# Changing a nanobody against a hydroxymyristoyl-ACP dehydratase

Our target was hydroxymyristoyl-ACP dehydratase from a Gammaproteobacteria bacterium.

Target sequence: MNNLPIELTAPIIVPRDHPSLADHFPSRPVAPGALVLDLMISAYLARFPQKKLVEIVVAKFLQPVAPAVVYTLTVSKGKNGSLVFKLLDANNHLLLTAAMRFEPR

Starting nanobody, numbered sequentially along the chain: QVQLVESGGGLVQPGGSLRLSCVDSRSSIGSSFVNWYRQAPGKERELVAALPLGGRTNYADSVKGRFTISRDNAKNTVYLQMRDLKPEDTAVYYCNLFPIGTNRWTPWGQGTQVTVSS

Here is the predicted structure of the unmutated complex.
């Protein structure tokens, strides 16, 4: 089902030289989930700076996120005023989904 | 410095068509995520169509089957082709780009007015 109202699409790229990657998986670098969530939240707030994050209701990490790869963030309306964040690869495979609540500052 | 320019709006009868254009002299269209938004009076700005570099185009439910987003890399231009226009499509339309490598959205342009009225 892909008829949910989408509020944002944006690229997400974890920089290859991000300091948080140095100690994580040196032979197969994988971005920490918290970093990926922060990048997704920052992309939303850069577009909607009048909002603030009040709650991450749920986050599901389904597949590893590699640095220097361009992923697609989609943000759509969910239930009860929450927003659904999805991170997708170039083949539309879902890597991460999260439900978050934002409010006016 | 105004960098992004939307054009192609106008007054059209219900059932009519318009093609909106979006140009940004500072950004490469071929390496940008592209969104079209619209804002009707008294309403929040809403996403209408999205064109990532890879992956699937996305459309709001209210415009699926009627609107098509595309890009022409040779002209560095993004289009929103609108068909079967309805009064509820009346709004100011804005395009917005996210160039890969800058990690930031282009500033909002002035937009282009679309009015669907009999």
């Amino acid at each position: 089902m892909n008829n949910l109202p989408i509020e944002l699409t944006a690229p997400i790229i974890v920089p290859r030289d991000h300091p948080s990657l140095a100690d994580h998986f040196p032979s197969r670098p994988v971005a920490p989930g918290a970093l990926v969530l922060d990048l997704m939240i920052s992309a939303y707030l850069a577009r909607f700076p009048q909002k603030k994050l009040v709650e991450i209701v749920v986050a599901k990490f389904l597949q590893p996120v590699a640095p220097a790869v361009v992923y697609t963030l989609t943000v759509s309306k969910g239930k009860n005023g929450s927003l659904v964040f999805k991170l997708l690869d170039a083949n539309n495979h879902l890597l991460l989904t999260a439900a978050m609540r934002f409010e006016p500052r | 410095q105004v960098q992004l320019v939307e054009s192609g709006g106008g007054l059209v009868q219900p059932g009519g068509s318009l093609r909106l254009s979006c140009v940004d002299s500072r950004s490469s269209i071929g390496s940008s995520f592209v969104n079209w938004y619209r804002q009707a009076p008294g309403k929040e700005r809403e996403l209408v169509a999205a064109l990532p570099l890879g992956g699937r185009t996305n459309y709001a439910d209210s415009v699926k089957g009627r609107f098509t987003i595309s890009r022409d890399n040779a002209k560095n231009t993004v289009y929103l082709q609108m068909r079967d226009l309805k009064p509820e499509d009346t709004a100011v339309y804005y395009c917005n780009l996210f160039p890969i490598g800058t990690n930031r959205w282009t500033p909002w342009g002035q937009g282009t007015q679309v009015t669907v009225s009999s």

Every structure and binding effect here was computed, so take each as a prediction rather than a measurement.

## Phenylalanine 33 to glycine, phenylalanine 98 to isoleucine

We begin with two aromatic residues of the binder, in CDR1 and CDR3. The starting design had no reliable placement on the target, so neither had known partners. According to the structural model, replacing both decreased binding. The variant could not be placed either, leaving no contacts to explain the loss, and the start remained our working design.

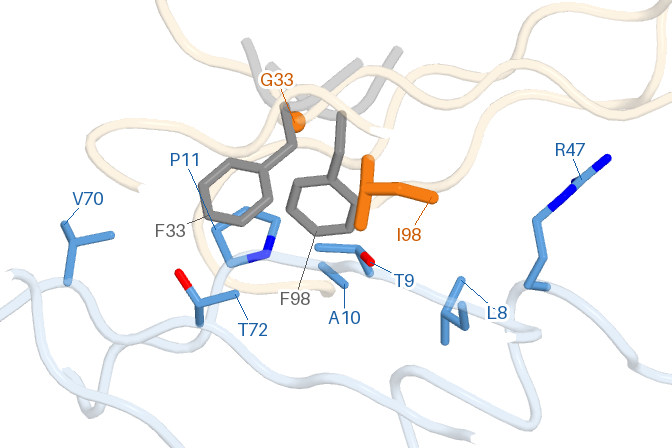
Phenylalanine 33 to glycine and phenylalanine 98 to isoleucine near target Thr9, Pro11 and Arg47, with old side chains gray, new ones orange and target residues blue. Throughout, dashed lines are the polar contacts of just the one model drawn; the text follows the consensus of the predictions, so the two can differ.

## Arginine 56 to proline

Next came the binder's Arg56, in CDR2, also without known partners. For the proline variant, predicted affinity stayed level with the working design. It lost a positive charge and constrained the backbone, but its placement remained uncertain, and arginine stayed.

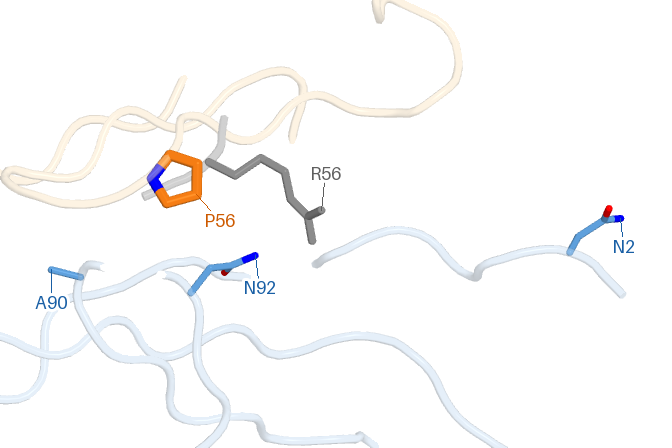
Arginine 56 to proline, with target Asn2, Ala90 and Asn92.

## Asparagine 58 to threonine

Further along CDR2, Asn58 likewise had no contacts we could trust. As far as predicted binding went, threonine was neutral. Trading one small polar side chain for another left the complex unresolved, and the change was dropped.

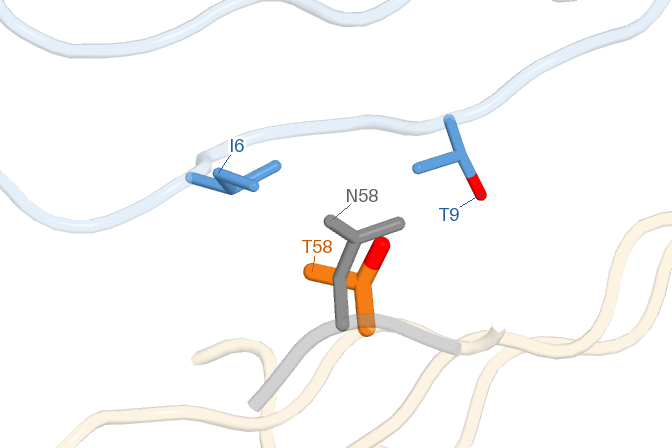
Asparagine 58 to threonine, with target Ile6 and Thr9.

## Asparagine 96 to aspartate, tryptophan 105 to phenylalanine

Now take two CDR3 residues, neither with an established partner. Under these changes, predicted affinity went up, and the variant became the working design.

We finally had a credible complex. The binder's Asp96 packed against the target's helical Arg47 and formed a salt bridge with it, while Phe105 grazed target Ala46. Charge pairing was a plausible reason, although this variant could not separate the two changes.

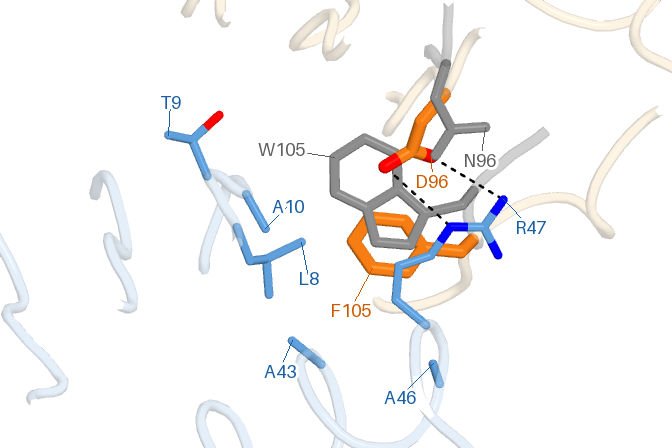
Asparagine 96 to aspartate and tryptophan 105 to phenylalanine, with target Ala46 and Arg47.

## Alanine 50 to glycine, isoleucine 100 to leucine

In CDR2, Ala50 rested on the target's Thr9, and in CDR3, Ile100 lay against target Pro11 and Val70. The double variant probably bound about equally, by the prediction. Glycine scarcely reached Thr9, while leucine kept both partners, suggesting that this nonpolar patch accepted either shape. Neither change was kept.

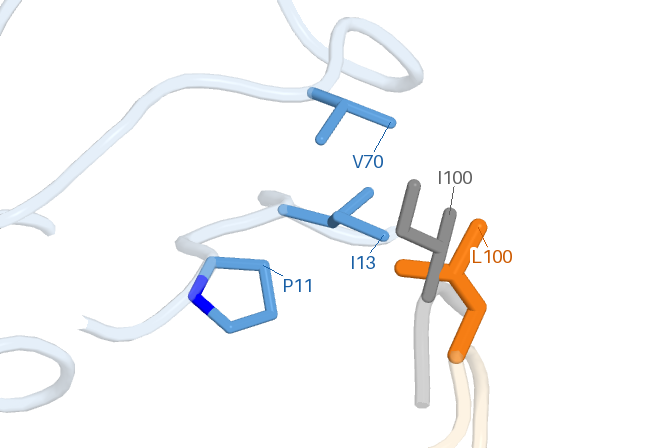
Isoleucine 100 to leucine, with target Pro11, Ile13 and Val70.

## Threonine 106 to isoleucine

Thr106, in CDR3, hydrogen-bonded through its backbone to the target's Arg47. In the structural model, isoleucine left binding unaffected. The bond survived, as you might expect when the side chain takes no part in it. Elsewhere, binder Asp61 met target Asn3, and binder Asn58 left target Ile6. Threonine stayed.

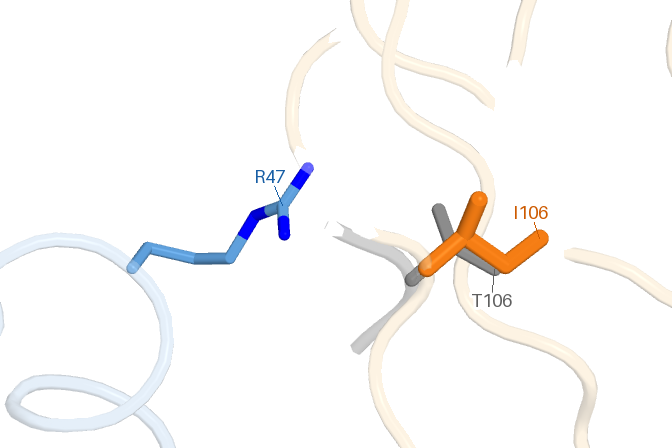
Threonine 106 to isoleucine, with target Arg47.

## Phenylalanine 33 to leucine, glycine 101 to tyrosine

The binder's Phe33 covered target Thr9, Ala10, Pro11 and Thr72, while Gly101 in CDR3 brushed target Ile13. For this variant, computed affinity fell relative to the working design, which we retained. The binder lost its reliable placement. Leucine may have covered the strands less well than a flat ring, or tyrosine may have crowded the loop.

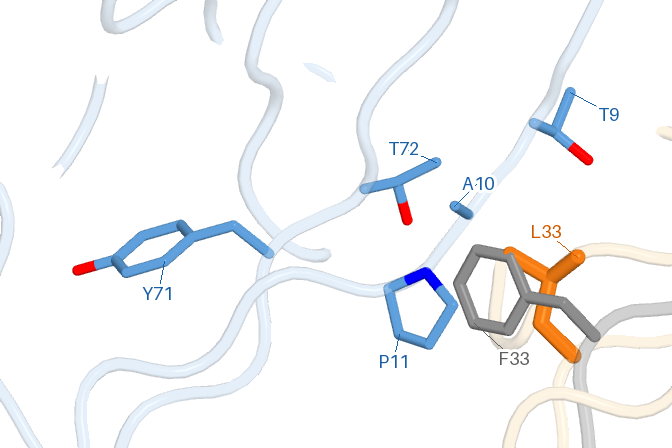
Phenylalanine 33 to leucine, with target Thr9, Ala10, Pro11 and Thr72.

## Asparagine 58 to aspartate, phenylalanine 98 to tyrosine

Here binder Asn58 sat against target Ile6, and Phe98 against target Ala10 and Pro11. For predicted binding, the pair of changes was neutral. Aspartate made only a glancing contact with Ile6. Tyrosine preserved the ring's packing and added a hydrogen bond to the backbone of target Ala43. The effects may have cancelled or both been small, and neither change was adopted.

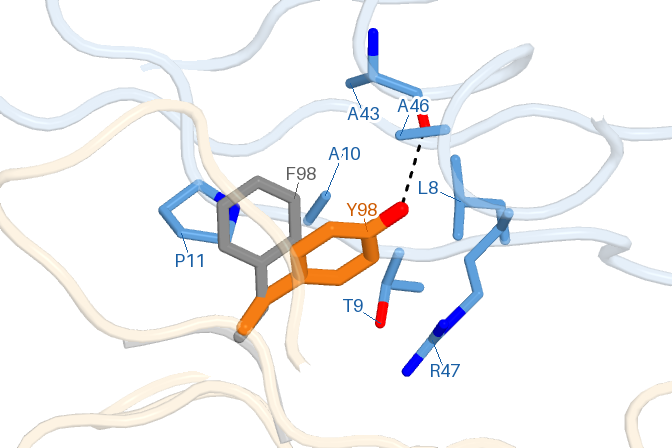
Phenylalanine 98 to tyrosine, with target Ala10, Pro11 and Ala43.

## Asparagine 35 to aspartate, glycine 101 to tyrosine

Asn35, in CDR1, hydrogen-bonded to both the backbone and side chain of target Thr9, and Gly101 lightly touched target Ile13. Under these changes, predicted affinity went down sharply, and the variant was rejected. No dependable complex remained. Aspartate lacks asparagine's hydrogen-bond donor and brings a charge, which could have spoiled the pairing, but Tyr101 was again a suspect.

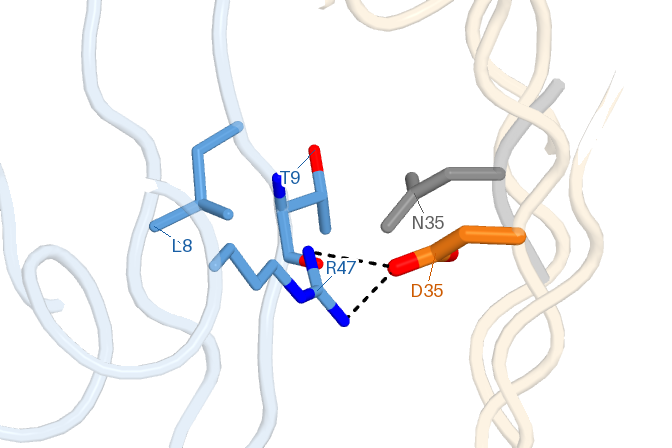
Asparagine 35 to aspartate, with target Leu8, Thr9 and Arg47.

## Phenylalanine 98 to glutamine

Return to the binder's Phe98, lying on target Ala10 and Pro11. The glutamine variant probably bound better, according to the model, and became the working design.

Gln98 packed only on Pro11. Elsewhere, framework Trp108 gained a hydrogen bond to the backbone of target Arg47, and binder Ala50 eased away from target Thr9. A flexible polar side chain may have let the binder settle differently, though its own contacts did not explain the gain.

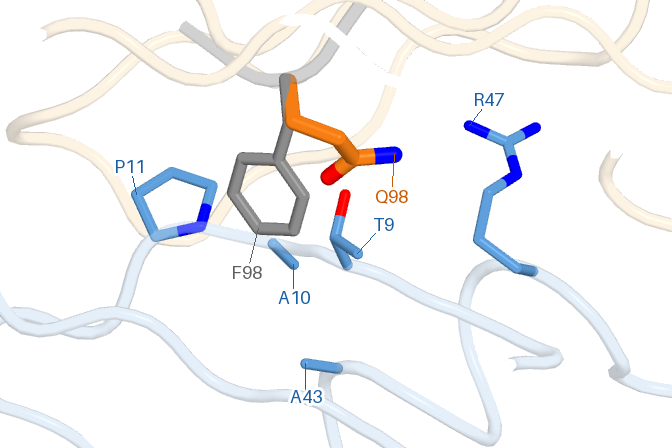
Phenylalanine 98 to glutamine, with target Ala10, Pro11 and Arg47.

## Phenylalanine 33 to methionine, proline 99 to leucine

Phe33 still spanned target Thr9, Ala10, Pro11 and Thr72, while Pro99 in CDR3 just reached target Pro11. According to the structural model, these changes decreased binding, so neither was kept. Methionine lost Thr72, and leucine still only grazed Pro11. Reduced coverage could explain it, as could removing a proline that shaped the loop.

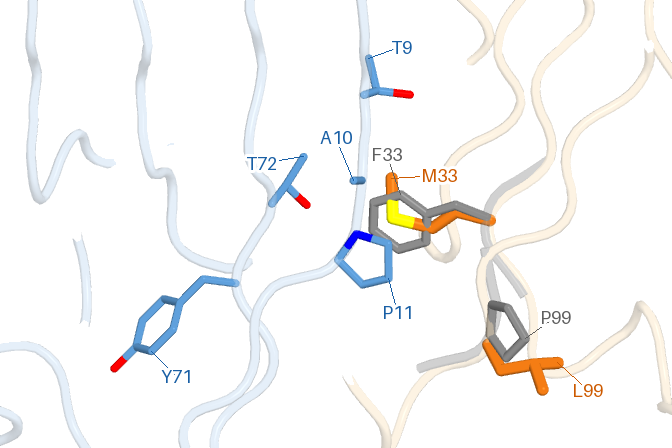
Phenylalanine 33 to methionine and proline 99 to leucine, with target Thr9, Pro11 and Thr72.

## Aspartate 96 to glutamate

Asp96 held the salt bridge to target Arg47. With glutamate, one carbon longer, predicted affinity stayed level. The bridge persisted, and binder Gln98 gained a hydrogen bond to Arg47. However, the binder lost hydrogen bonds from Asn35 to target Thr9, Tyr37 to target Glu7, and Thr106 to Arg47. Charge apparently mattered more than length, and aspartate stayed.

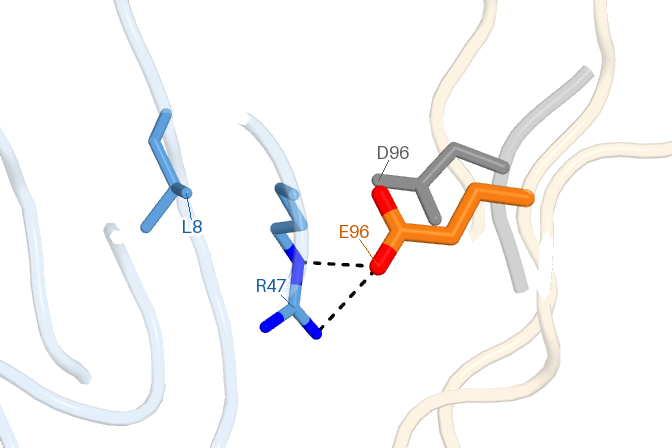
Aspartate 96 to glutamate, with target Leu8 and Arg47.

## Asparagine 35 to glutamate, proline 107 to phenylalanine

Binder Asn35 was hydrogen-bonded to target Thr9, and Pro107 in CDR3 skimmed target Arg47. As far as modelled binding went, this pair was severely detrimental and was discarded. The binder could no longer be placed reliably. An acid at 35 had now accompanied two large losses, although each time a bulky second change could have been responsible.

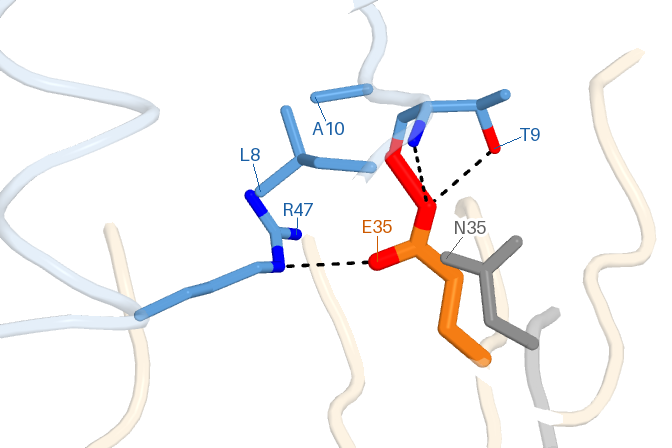
Asparagine 35 to glutamate, with target Thr9, Ala10 and Arg47.

## Glutamine 98 to tyrosine, proline 99 to isoleucine

Both binder residues met target Pro11, Gln98 closely and Pro99 faintly. Under these changes, computed affinity went down steeply, no trustworthy complex emerged, and we kept the working design. Tyrosine had been tolerated at 98 earlier, so suspicion leaned toward losing the proline's backbone constraint, though giving up glutamine may have contributed.

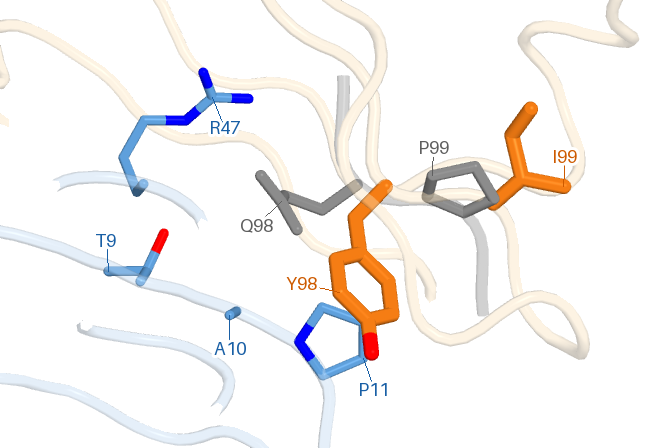
Glutamine 98 to tyrosine and proline 99 to isoleucine, with target Ala10 and Pro11.

## Alanine 50 to leucine

By now the binder's Ala50 made only slight contact with target Thr9. The leucine variant probably bound worse, by the prediction, and alanine stayed. Leucine did pack on Thr9, but binder Asn35 lost a hydrogen bond to that residue. The extra bulk seemingly disturbed a more valuable polar contact, which fits the earlier tolerance of glycine.

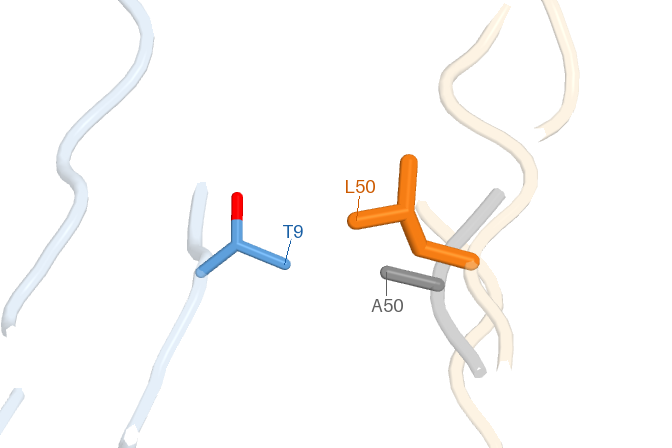
Alanine 50 to leucine, with target Thr9.

## Aspartate 96 to asparagine

This change restored the original residue where binder Asp96 paired with target Arg47. According to the structural model, it greatly decreased binding, and the complex became uncertain. Asparagine has nearly the same shape but no charge, whereas glutamate had served about equally well. Together these variants pointed to the salt bridge as an anchor, and aspartate stayed.

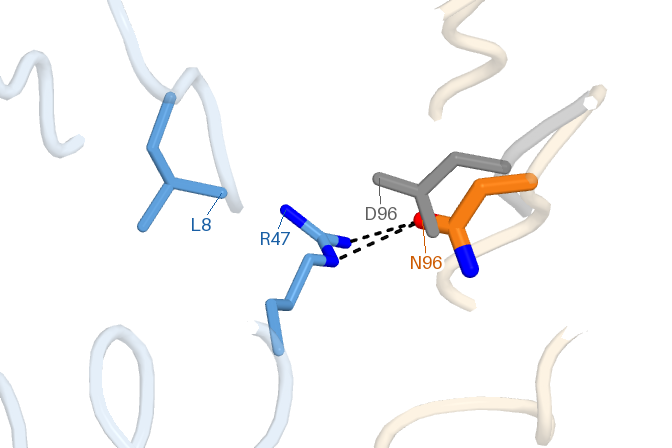
Aspartate 96 to asparagine, with target Leu8 and Arg47.

## Phenylalanine 105 to glycine

The binder's Phe105 now lay against Ala46 and Arg47 on the target's helix. For the glycine variant, predicted affinity rose substantially, making it the working design.

Gly105 barely met Arg47. Binder Ala50 regained its packing on target Thr9, while Gln98 left target Pro11 and Trp108 lost its hydrogen bond to Arg47. These contacts did not account for so large a gain. Perhaps removing the ring let CDR3 sit more comfortably.

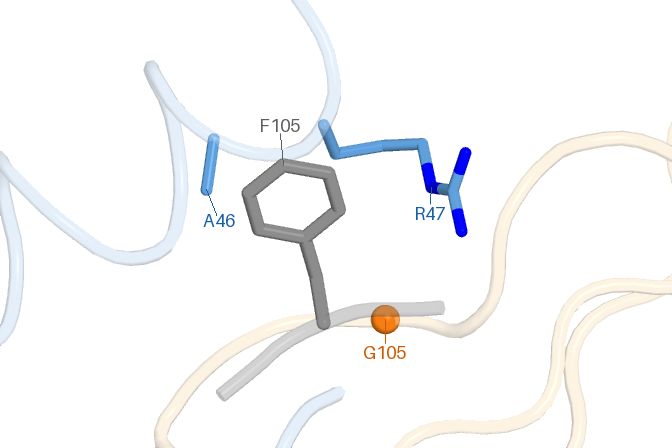
Phenylalanine 105 to glycine, with target Ala46 and Arg47.

## Proline 52 to isoleucine, isoleucine 100 to valine

Pro52, in CDR2, had no lasting target contact, while Ile100 rested on target Pro11 and Val70. For predicted binding, these changes were beneficial, and both entered the working design.

Ile52 packed on target Thr9 and Thr72, and Val100 kept both partners. Binder Leu53 also reached target Val70 and Ala90, although Asn58 left target Ile6. Broader nonpolar packing by CDR2 was a likely reason, but neither change was tested alone.

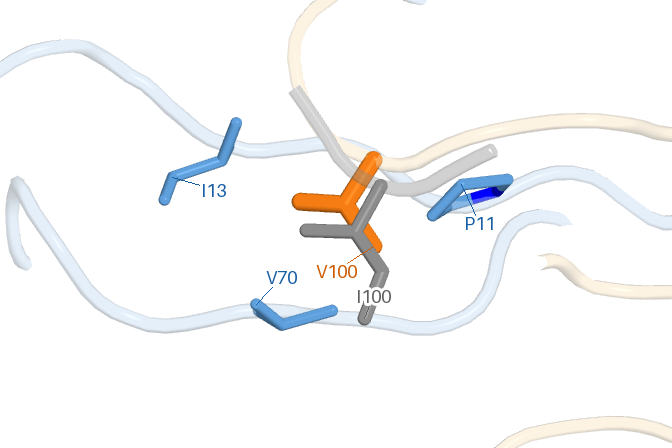
Isoleucine 100 to valine, with target Pro11, Ile13 and Val70.

## Glycine 101 to serine, glycine 105 to leucine

These CDR3 glycines made faint contacts, Gly101 with target Ile13 and Gly105 with target Ala46. Under the two changes, predicted affinity held steady, and both glycines stayed. Serine found no consistent partner, while leucine packed on Ala46 and Arg47. So position 105 could apparently accept some bulk, and the earlier drawback may have been specific to the aromatic ring.

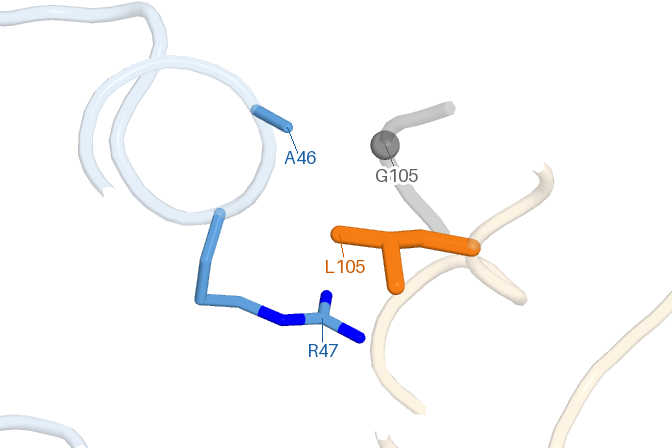
Glycine 105 to leucine, with target Ala46 and Arg47.

## The resulting design

The best design overall carried five changes: proline 52 to isoleucine, asparagine 96 to aspartate, phenylalanine 98 to glutamine, isoleucine 100 to valine and tryptophan 105 to glycine. It was predicted to bind far better than the start, with a confidently modelled interface.

Final sequence: QVQLVESGGGLVQPGGSLRLSCVDSRSSIGSSFVNWYRQAPGKERELVAALILGGRTNYADSVKGRFTISRDNAKNTVYLQMRDLKPEDTAVYYCDLQPVGTNRGTPWGQGTQVTVSS

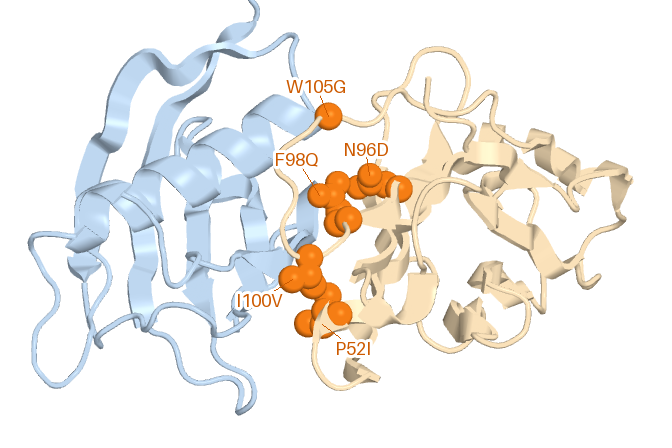
The final complex, with the target pale blue, the binder pale orange and side chains that differ from the start as orange spheres.

## What this target wants from a binder

The predictions favored, most clearly, a negative charge at binder position 96 facing target Arg47, with the backbone of Thr106 and the side chain of Trp108 engaging the same arginine.

Along the target's strand from Glu7 to Pro11, they favored keeping the binder's Phe33 ring, the hydrogen-bonding amide of Asn35 and a small residue at 50. Glutamine was preferred to phenylalanine at 98, ending up against target Ala10. Framework Tyr37 and Leu47 also lined this strand, though neither was varied.

Around target Pro11, Val70 and Thr72, the favored design used aliphatic side chains at binder positions 52, 53 and 100. Its Arg56 hydrogen-bonded to the backbone of target Ala90.

The predictions argued against neutralizing binder position 96, leucine at 50 and phenylalanine at 105. With less certainty, because those changes came in pairs, they also discouraged acids at 35, tyrosine at 101 and replacing Phe33, Pro99 or Pro107.